# Questions and answers on a nanobody against a bacterial dodecin domain protein

## The sequences and the site

The target is a Dodecin domain-containing protein from Bacteria, possibly one domain of a longer chain. The binder is a nanobody of 118 residues. Both chains are numbered sequentially as shown.

Target sequence: MSPTSNRSRHLEVVAQSKRGMIDAVRQALLGAHRRLGSLDCCEAELLSQIVRKGRTRSYEITLSVTQRPLRQTHGS

Starting binder sequence: QVQLVEYGGGSVQAGGYLRLSCVASGSTSSIYVTGWYRQAPGKERELVASIFESGYIRYADSVKGRFTISRDNAKNTVYLQMNSLKPEDTAVYYCAAASLSNLNAVYWGQGTQVTVSS

The predicted pose of the binder on its target:
């Protein structure tokens, strides 16, 4: 039995943008895509959405991304 | 590719209301989040409201209780209902979206002017 063939992959992605909150979401999704190779069979949950007002304003997004195997069969 | 077009801008007196529409076309099923931004002359563009594909909604503090974002998936349209308008709400309003079909850019509409006179 291969553990990787039957298990979900999970990661948290943090991204920042000085351009805007929607761009921060896009960058987080892009980061997830690069690490997983595909966003097929993925669910992304917004964990946090923060405006940082230091010397320059920036927008920070944290997503929880879970990817399930594409050929997952019924099991119990 | 996704194209966004805003409708519903105009001029109203303070205390009035407007409803903006953001109509999406193209590969719209991949849109993950749509947001309304506004930019007044000489000011930075600011997020007003956003709606995620999950239905999760966020508002800027300056518009909470006055503005409502909503979505009609059958029409590929996101709305912004703006009530109790103030002169400070005067700006060009833009819709923006992030789509899974192209992660290299945010999609933007051309904007619609909202003018609130006292």
């Amino acid at each position: 039995m291969s553990p990787t063939s039957n298990r979900s992959r999970h990661l948290e992605v943090v991204a920042q943008s000085k351009r805007g909150m929607i761009d921060a979401v896009r960058q987080a999704l892009l980061g997830a895509h690069r690490r997983l190779g595909s966003l097929d069979c993925c669910e992304a949950e917004l964990l946090s959405q923060i405006v940082r007002k230091g010397r320059t304003r920036s927008y920070e997004i944290t997503l929880s991304v879970t990817q399930r195997p594409l050929r997952q069969t019924h099991g119990s | 590719q996704v194209q966004l077009v805003e409708y519903g801008g105009g001029s109203v007196q303070a205390g009035g209301y407007l409803r903006l529409s953001c109509v999406a076309s193209g590969s719209t099923s991949s849109i993950y989040v749509t947001g309304w931004y506004r930019q007044a002359p000489g000011k930075e563009r600011e997020l007003v409201a956003s709606i995620f594909e999950s239905g999760y909604i966020r508002y800027a503090d300056s518009v909470k209780g006055r503005f409502t974002i909503s979505r009609d998936n059958a029409k590929n349209t996101v709305y912004l209902q703006m009530n109790s308008l103030k002169p400070e709400d005067t700006a060009v309003y833009y819709c923006a979206a992030a789509s899974l079909s192209n992660l290299n850019a945010v999609y933007w509409g051309q904007g619609t002017q909202v003018t609130v006179s006292s």

All structures here are computed, and every change in binding is a prediction, not a measurement.

The site on the target combines a helical surface (Met21, Ile22, Asp23, Val25, Arg26, Leu29, Leu30, His33) with strand residues (Cys42 to Leu46, Gln49, Arg57, Tyr59, Leu63) and a loop around Leu39. It is largely greasy, with charged residues around it and exposed strand backbone.

In the starting model, binder CDR3 covers the helix: Leu103 meets target Leu29, Leu30 and His33, and Val106 meets Ile22, Asp23 and Arg26. Binder Tyr32 in CDR1 touches Val25, Leu29 and Ala44, and its side chain hydrogen-bonds to the backbone of Ala44. CDR2 reaches the strands through Phe52, Tyr56 and Arg58. This design is the first baseline.

## 1. G35A/F52M/A98H/L103I

Is the G35A/F52M/A98H/L103I variant predicted to strengthen or weaken binding to the target?

Prediction: It is predicted to weaken it, so the baseline stays. In the baseline, Phe52 (CDR2) rests on target Val25 and Leu46, Ala98 (CDR3) on Arg26, and Leu103 (CDR3) on Leu29, Leu30 and His33, while Gly35 (CDR1) only grazes Ile22. The model gives no reliable placement for the variant, so its new contacts are unknown. Four mutations came together, and this result cannot say which is responsible.

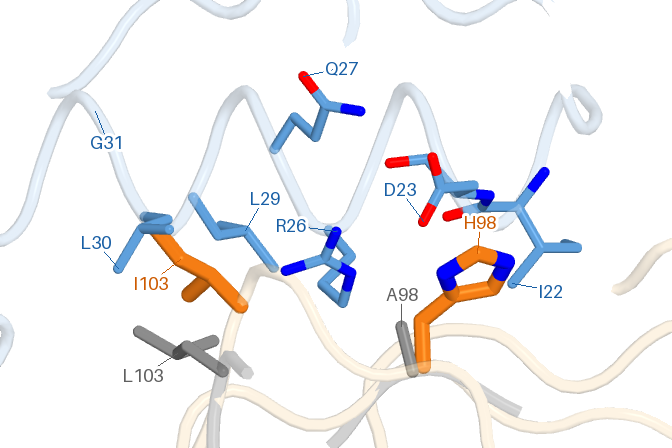
Close-up of L103I and A98H laid onto the earlier design's pose, with the old side chains gray, the new ones orange and target residues including Ile22, Arg26, Leu29 and Leu30 blue. Each close-up shows one of several predicted models, with close polar atoms joined by dashes; the text counts only contacts that most of the models share.

## 2. F52M/L100Y/L103W/N104D

Classify the effect of F52M/L100Y/L103W/N104D on interface affinity: enhancing, neutral, or detrimental?

Prediction: Detrimental, and the baseline is kept. Phe52 and Leu103 have the contacts described above; Leu100 (CDR3) touches target Leu29, and Asn104 (CDR3) makes slight contact with Arg26. The variant's pose is too uncertain to read. Tryptophan is much bulkier than leucine and may crowd the helix, but the mutations are not separated here.

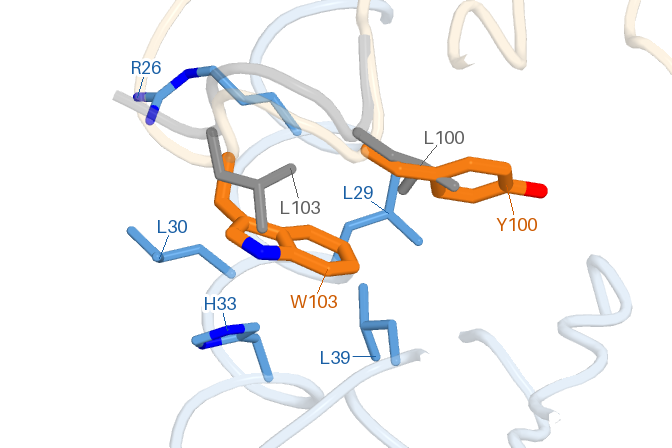
Close-up of L103W and L100Y laid onto the earlier design's pose, with target Arg26, Leu29, Leu30, His33 and Leu39.

## 3. L103F

How does L103F change affinity for the target?

Prediction: It probably lowers it, and Leu103 remains in the baseline. This CDR3 leucine lies against Leu29, Leu30 and His33 of the target, and its own backbone hydrogen-bonds to Arg26. Phenylalanine is also greasy, yet the model cannot place the variant with confidence. Since hydrophobicity is retained, the likelier problem is the size or shape of the flat ring.

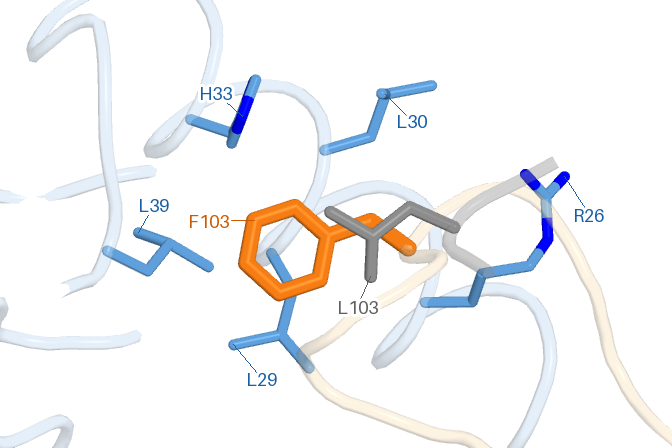
Close-up of L103F laid onto the earlier design's pose, with target Arg26, Leu29, Leu30, His33 and Leu39.

## 4. A97P

Label the A97P variant as gain, loss, or neutral with respect to binding.

Prediction: Loss; the baseline keeps Ala97. This CDR3 residue makes only marginal contact with target Ile22, so little direct contact is at stake. No dependable pose emerges for the variant. Proline restricts the backbone, which may disturb the loop that carries the neighboring contact residues.

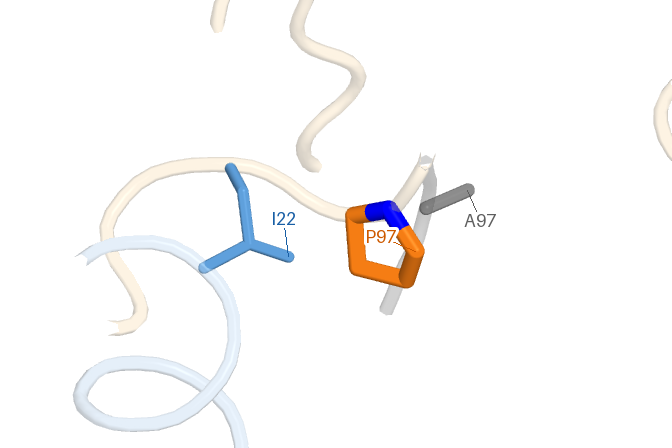
Close-up of A97P laid onto the earlier design's pose, with target Ile22.

## 5. R58Q

Is the R58Q variant predicted to strengthen or weaken binding to the target?

Prediction: Neither; predicted binding stays about the same, and the baseline retains Arg58. In the baseline this CDR2 arginine touches target Gln49 and hydrogen-bonds to it. In the variant, Gln58 rests on Leu46 instead, and binder Glu44, in the framework, newly contacts Arg57. The lost and gained contacts may roughly offset each other, which would suggest that a positive charge at position 58 is not essential.

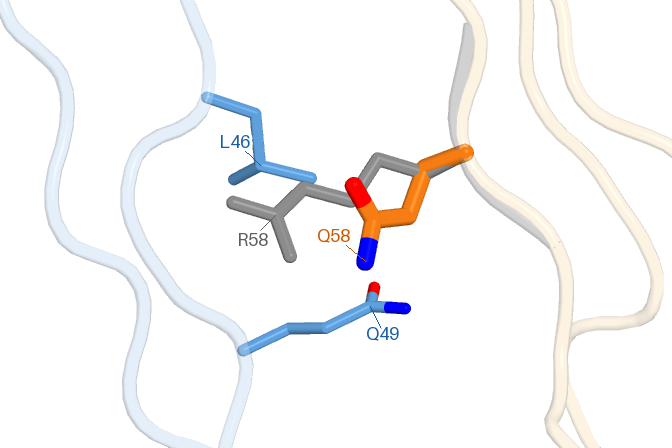
Close-up of R58Q, the old binder laid onto the new pose, with target Leu46 and Gln49.

## 6. L103I

Classify the effect of L103I on interface affinity: enhancing, neutral, or detrimental?

Prediction: Detrimental, so Leu103 stays in the baseline. Here the mutation is tested alone. Leucine and isoleucine are equally greasy and nearly the same size, but isoleucine branches closer to the backbone. The contacts with target Leu29, Leu30 and His33 may therefore depend on side-chain shape. The variant's own contacts cannot be read, because its modelled pose is not trustworthy.

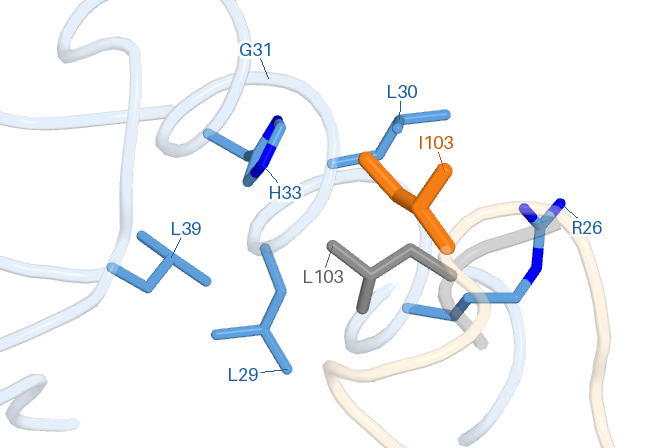
Close-up of L103I laid onto the earlier design's pose, with target Arg26, Leu29, Leu30, Gly31, His33 and Leu39.

## 7. V106P

How does V106P change affinity for the target?

Prediction: It probably lowers it, and the baseline is unchanged. Val106, late in CDR3, sits against target Ile22, Asp23 and Arg26. With proline the model no longer settles on a clear interface. Proline is still nonpolar, so a likely cause is its rigid backbone rather than any loss of greasiness.

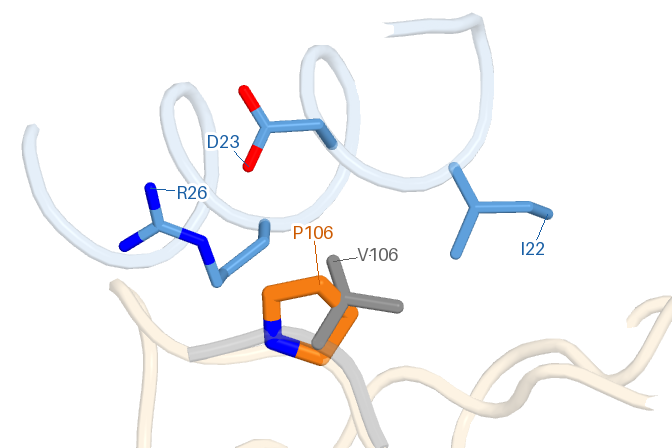
Close-up of V106P laid onto the earlier design's pose, with target Ile22, Asp23 and Arg26.

## 8. V106S

Label the V106S variant as gain, loss, or neutral with respect to binding.

Prediction: Loss, with Val106 kept in the baseline. Serine is smaller than valine and polar, so it probably offers less to target Ile22 and to the carbon chain of Arg26. The variant's pose is uncertain, so whether any contact survives is unknown.

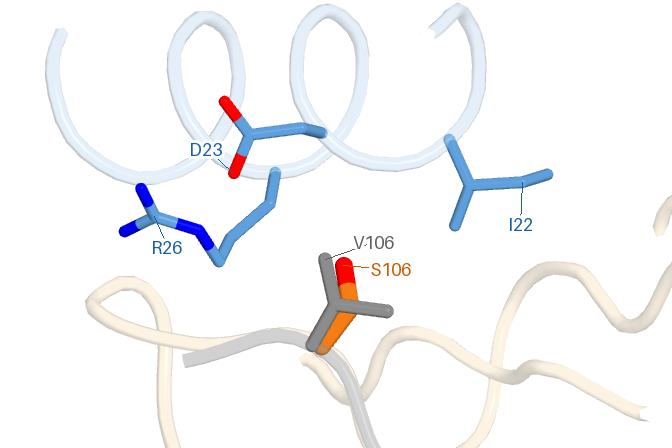
Close-up of V106S laid onto the earlier design's pose, with target Ile22, Asp23 and Arg26.

## 9. L103D

Is the L103D variant predicted to strengthen or weaken binding to the target?

Prediction: It is predicted to weaken it, by a large margin, and the baseline stands. Leu103 faces Leu29 and Leu30 of the target. Aspartate places a negative charge beside these greasy side chains, a poor match that nearby Arg26 and His33 evidently do not rescue in the prediction. No credible pose is available for the variant.

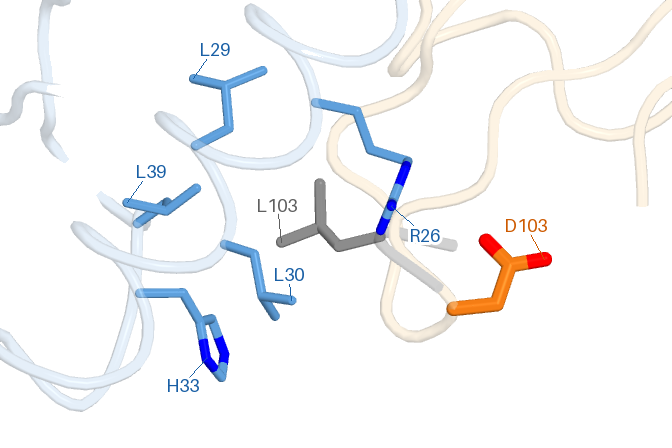
Close-up of L103D laid onto the earlier design's pose, with target Arg26, Leu29, Leu30, His33 and Leu39.

## 10. S50D

Classify the effect of S50D on interface affinity: enhancing, neutral, or detrimental?

Prediction: Detrimental; Ser50 stays in the baseline. This CDR2 residue has no steady contact with the target, so the contacts do not explain the result. A buried or poorly paired negative charge is one possibility, but the variant's pose is too unsure to test it.

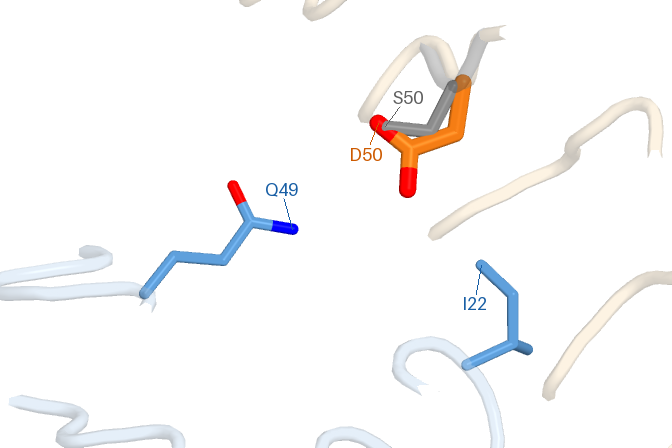
Close-up of S50D laid onto the earlier design's pose, with target Ile22 and Gln49.

## 11. V33Y

How does V33Y change affinity for the target?

Prediction: It probably lowers it, and by a lot, so the baseline keeps Val33. This CDR1 valine lies close to target Ile22 and Val25 but makes only light contact. Tyrosine is far larger and may not fit the space between binder and helix. The model offers no firm pose to confirm that.

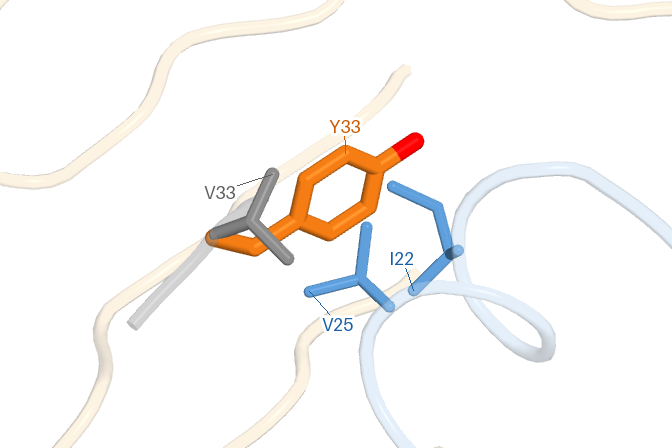
Close-up of V33Y laid onto the earlier design's pose, with target Ile22 and Val25.

## 12. A105Y

Label the A105Y variant as gain, loss, or neutral with respect to binding.

Prediction: Loss, and Ala105 remains. In the baseline this CDR3 alanine just brushes target Arg26. An aromatic ring could in principle stack on an arginine, but no such contact can be claimed, as the variant's placement is unreliable. Tyrosine's added bulk is the simplest suspect.

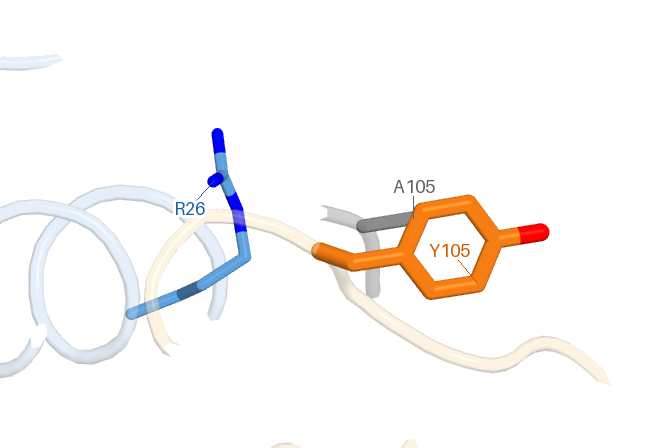
Close-up of A105Y laid onto the earlier design's pose, with target Arg26.

## 13. Y56I

Is the Y56I variant predicted to strengthen or weaken binding to the target?

Prediction: It is predicted to strengthen it, and Ile56 enters the baseline. Tyr56 (CDR2) touches target Leu46, and Ile56 does the same. Elsewhere, binder Leu103 loses its contact with His33. The contact list shows no clear source for the improvement; a greasy side chain meeting a greasy leucine is at least compatible chemistry.

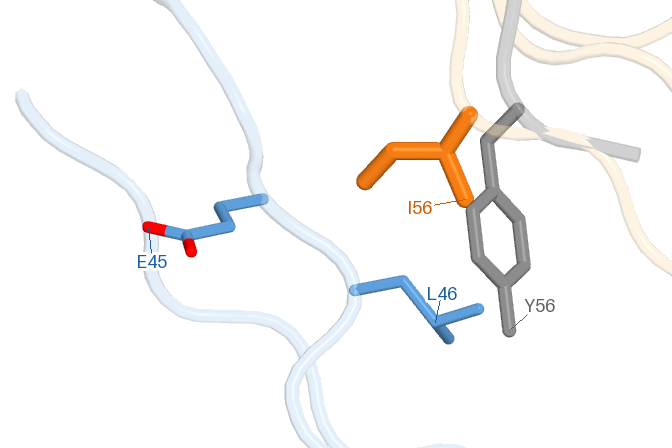
Close-up of Y56I, with target Glu45 and Leu46.

## 14. R58D

Classify the effect of R58D on interface affinity: enhancing, neutral, or detrimental?

Prediction: Detrimental, strongly so, and the baseline keeps Arg58 alongside Ile56. Arg58 now touches target Gln49 without the earlier hydrogen bond. Aspartate is shorter and reverses the charge. Because neutral glutamine was tolerated here, the negative charge is a reasonable suspect, though the variant lacks a dependable pose.

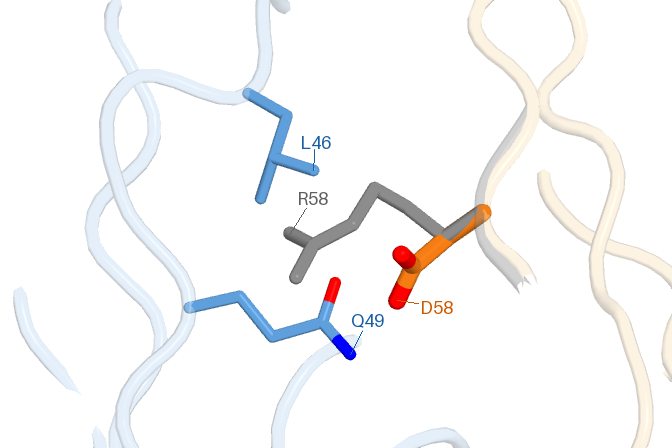
Close-up of R58D laid onto the earlier design's pose, with target Leu46 and Gln49.

## 15. F52W

How does F52W change affinity for the target?

Prediction: It probably lowers it, so Phe52 is retained. This CDR2 phenylalanine sits on target Val25 and Leu46. Tryptophan is also aromatic but larger, and the extra bulk may not fit. The variant's contacts cannot be read with confidence.

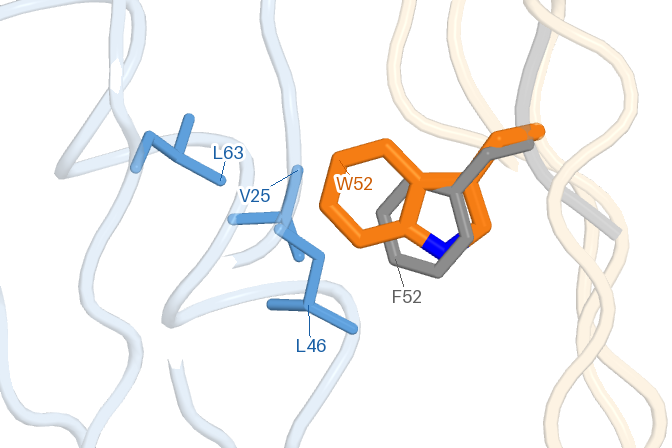
Close-up of F52W, with target Val25, Leu46 and Leu63.

## 16. A98G

Label the A98G variant as gain, loss, or neutral with respect to binding.

Prediction: Loss, and a large one; Ala98 stays in the baseline. The mutation removes only a methyl group, which touches target Arg26 in CDR3. That small contact seems too little to account for the whole drop. Glycine's greater backbone flexibility may loosen the loop, but with no reliable pose this remains a guess.

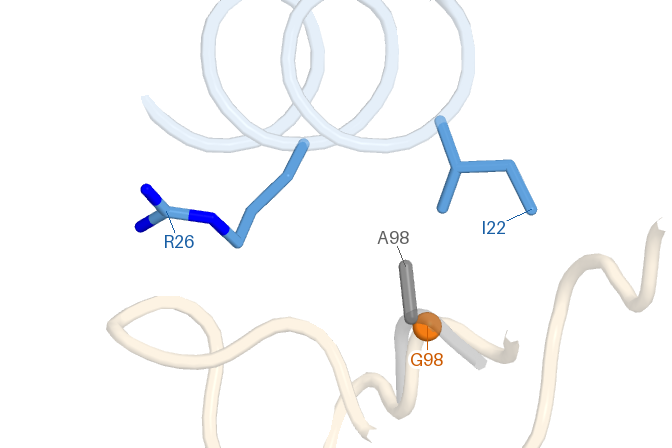
Close-up of A98G, with target Ile22 and Arg26.

## 17. G35L/R58Q/A98F/A105V

Is the G35L/R58Q/A98F/A105V variant predicted to strengthen or weaken binding to the target?

Prediction: It is predicted to weaken it severely, and none of the four mutations is carried forward. Gly35 and Ala105 only skim target Ile22 and Arg26 respectively, Ala98 touches Arg26, and Arg58 touches Gln49. R58Q alone was about neutral on an earlier baseline, so the added bulk at the other three positions is the likelier trouble. Which of them matters cannot be told, and the pose is unclear.

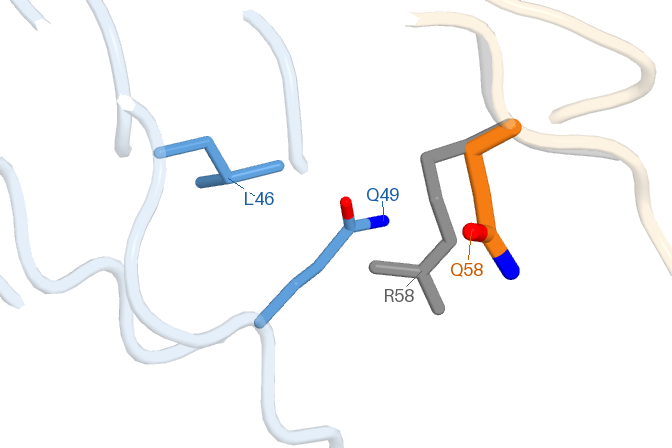
Close-up of R58Q laid onto the earlier design's pose, with target Leu46 and Gln49.

## 18. L100K

Classify the effect of L100K on interface affinity: enhancing, neutral, or detrimental?

Prediction: Enhancing, by a large margin, and Lys100 joins Ile56 in the baseline. Leu100 (CDR3) touches target Leu29; Lys100 touches both Leu29 and Leu39, and binder Leu103 regains His33. Lysine has a long carbon chain that can lie along greasy residues and a charged end that can stay near polar groups, which probably suits this edge of the site.

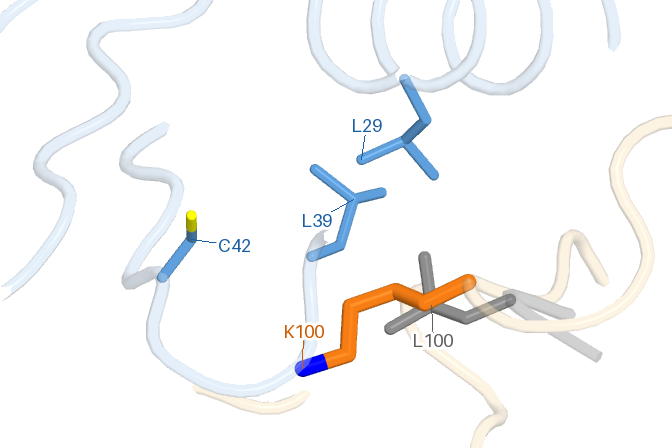
Close-up of L100K, with target Leu29, Leu39 and Cys42.

## 19. Y32V/E53N/I56Y/R58N

How does Y32V/E53N/I56Y/R58N change affinity for the target?

Prediction: It probably raises it, and all four mutations are carried forward. Val32 (CDR1) keeps only Leu29, giving up the hydrogen bond to the backbone of Ala44. In CDR2, Asn53 replaces a glutamate that had no steady contact; its side chain hydrogen-bonds to the backbone of target Cys42 and Ala44, and it also touches Glu43. Tyr56 returns and meets Glu45 and Leu46, where Ile56 had lost steady contact. Asn58 makes only faint contact with Leu46 and Gln49. Binder Phe52 gains Ala44, Glu45 and Leu63, while Lys100 no longer touches Leu29. The new strand contacts are a plausible source of the gain, but no single mutation can be credited.

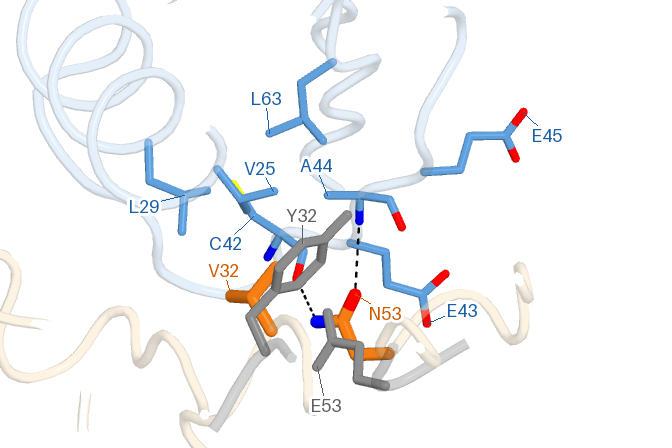
Close-up of Y32V and E53N, with target Val25, Leu29, Cys42, Glu43, Ala44, Glu45 and Leu63.

## The resulting design

The last variant is the best of the series, with predicted binding far stronger than the start. It differs from the starting design by Y32V/E53N/R58N/L100K; position 56 is tyrosine again.

Final binder sequence: QVQLVEYGGGSVQAGGYLRLSCVASGSTSSIVVTGWYRQAPGKERELVASIFNSGYINYADSVKGRFTISRDNAKNTVYLQMNSLKPEDTAVYYCAAASKSNLNAVYWGQGTQVTVSS

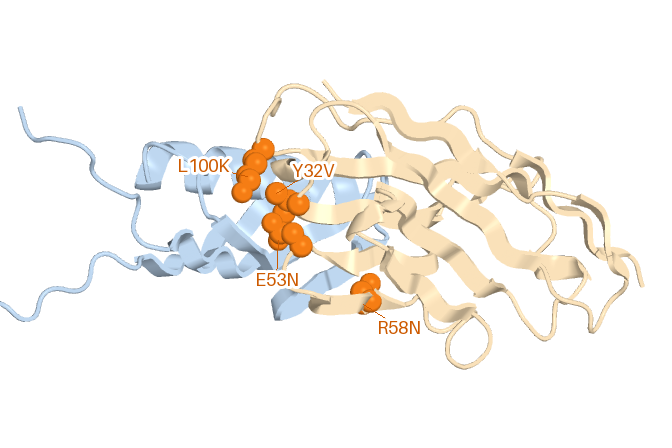
The whole final complex, target pale blue and binder pale orange, with side chains that differ from the start as orange spheres.

## What does this target want from a binder?

The predictions favor a compact, greasy CDR3 against the target's helix. Leu103 is the clearest case: isoleucine, phenylalanine and aspartate each weaken predicted binding when tested alone, so both greasiness and shape seem to matter. Val106 should stay a nonpolar side chain without proline's constraint. Ala98 appears to need to be small, but not glycine; larger residues there were tried only in combinations. Val33 and Ala105 are also best left small, since tyrosine is unfavorable at either.

At position 100, the predictions favor lysine, long enough to reach Leu39. In the final model its side chain also hydrogen-bonds to the backbone of Leu39 and Cys42.

Against the strands, Phe52 is the preferred aromatic, with tryptophan predicted to be worse. Asn53 looks valuable for its hydrogen bonds to exposed backbone, though it arrived with three other mutations. Position 56 accepts tyrosine or isoleucine, depending on its surroundings. Position 58 tolerates neutral polar residues, but aspartate is strongly disfavored.

What to avoid, then, is negative charge at positions 50, 58 and 103, proline at 97 and 106, and extra bulk where the binder sits close to the helix. Framework residues help too: in the final model, Glu44 forms a salt bridge with target Arg57, and the side chain of Tyr37 hydrogen-bonds to the backbone of Met21 and Ile22. Neither was varied, so their importance is inferred from contacts alone.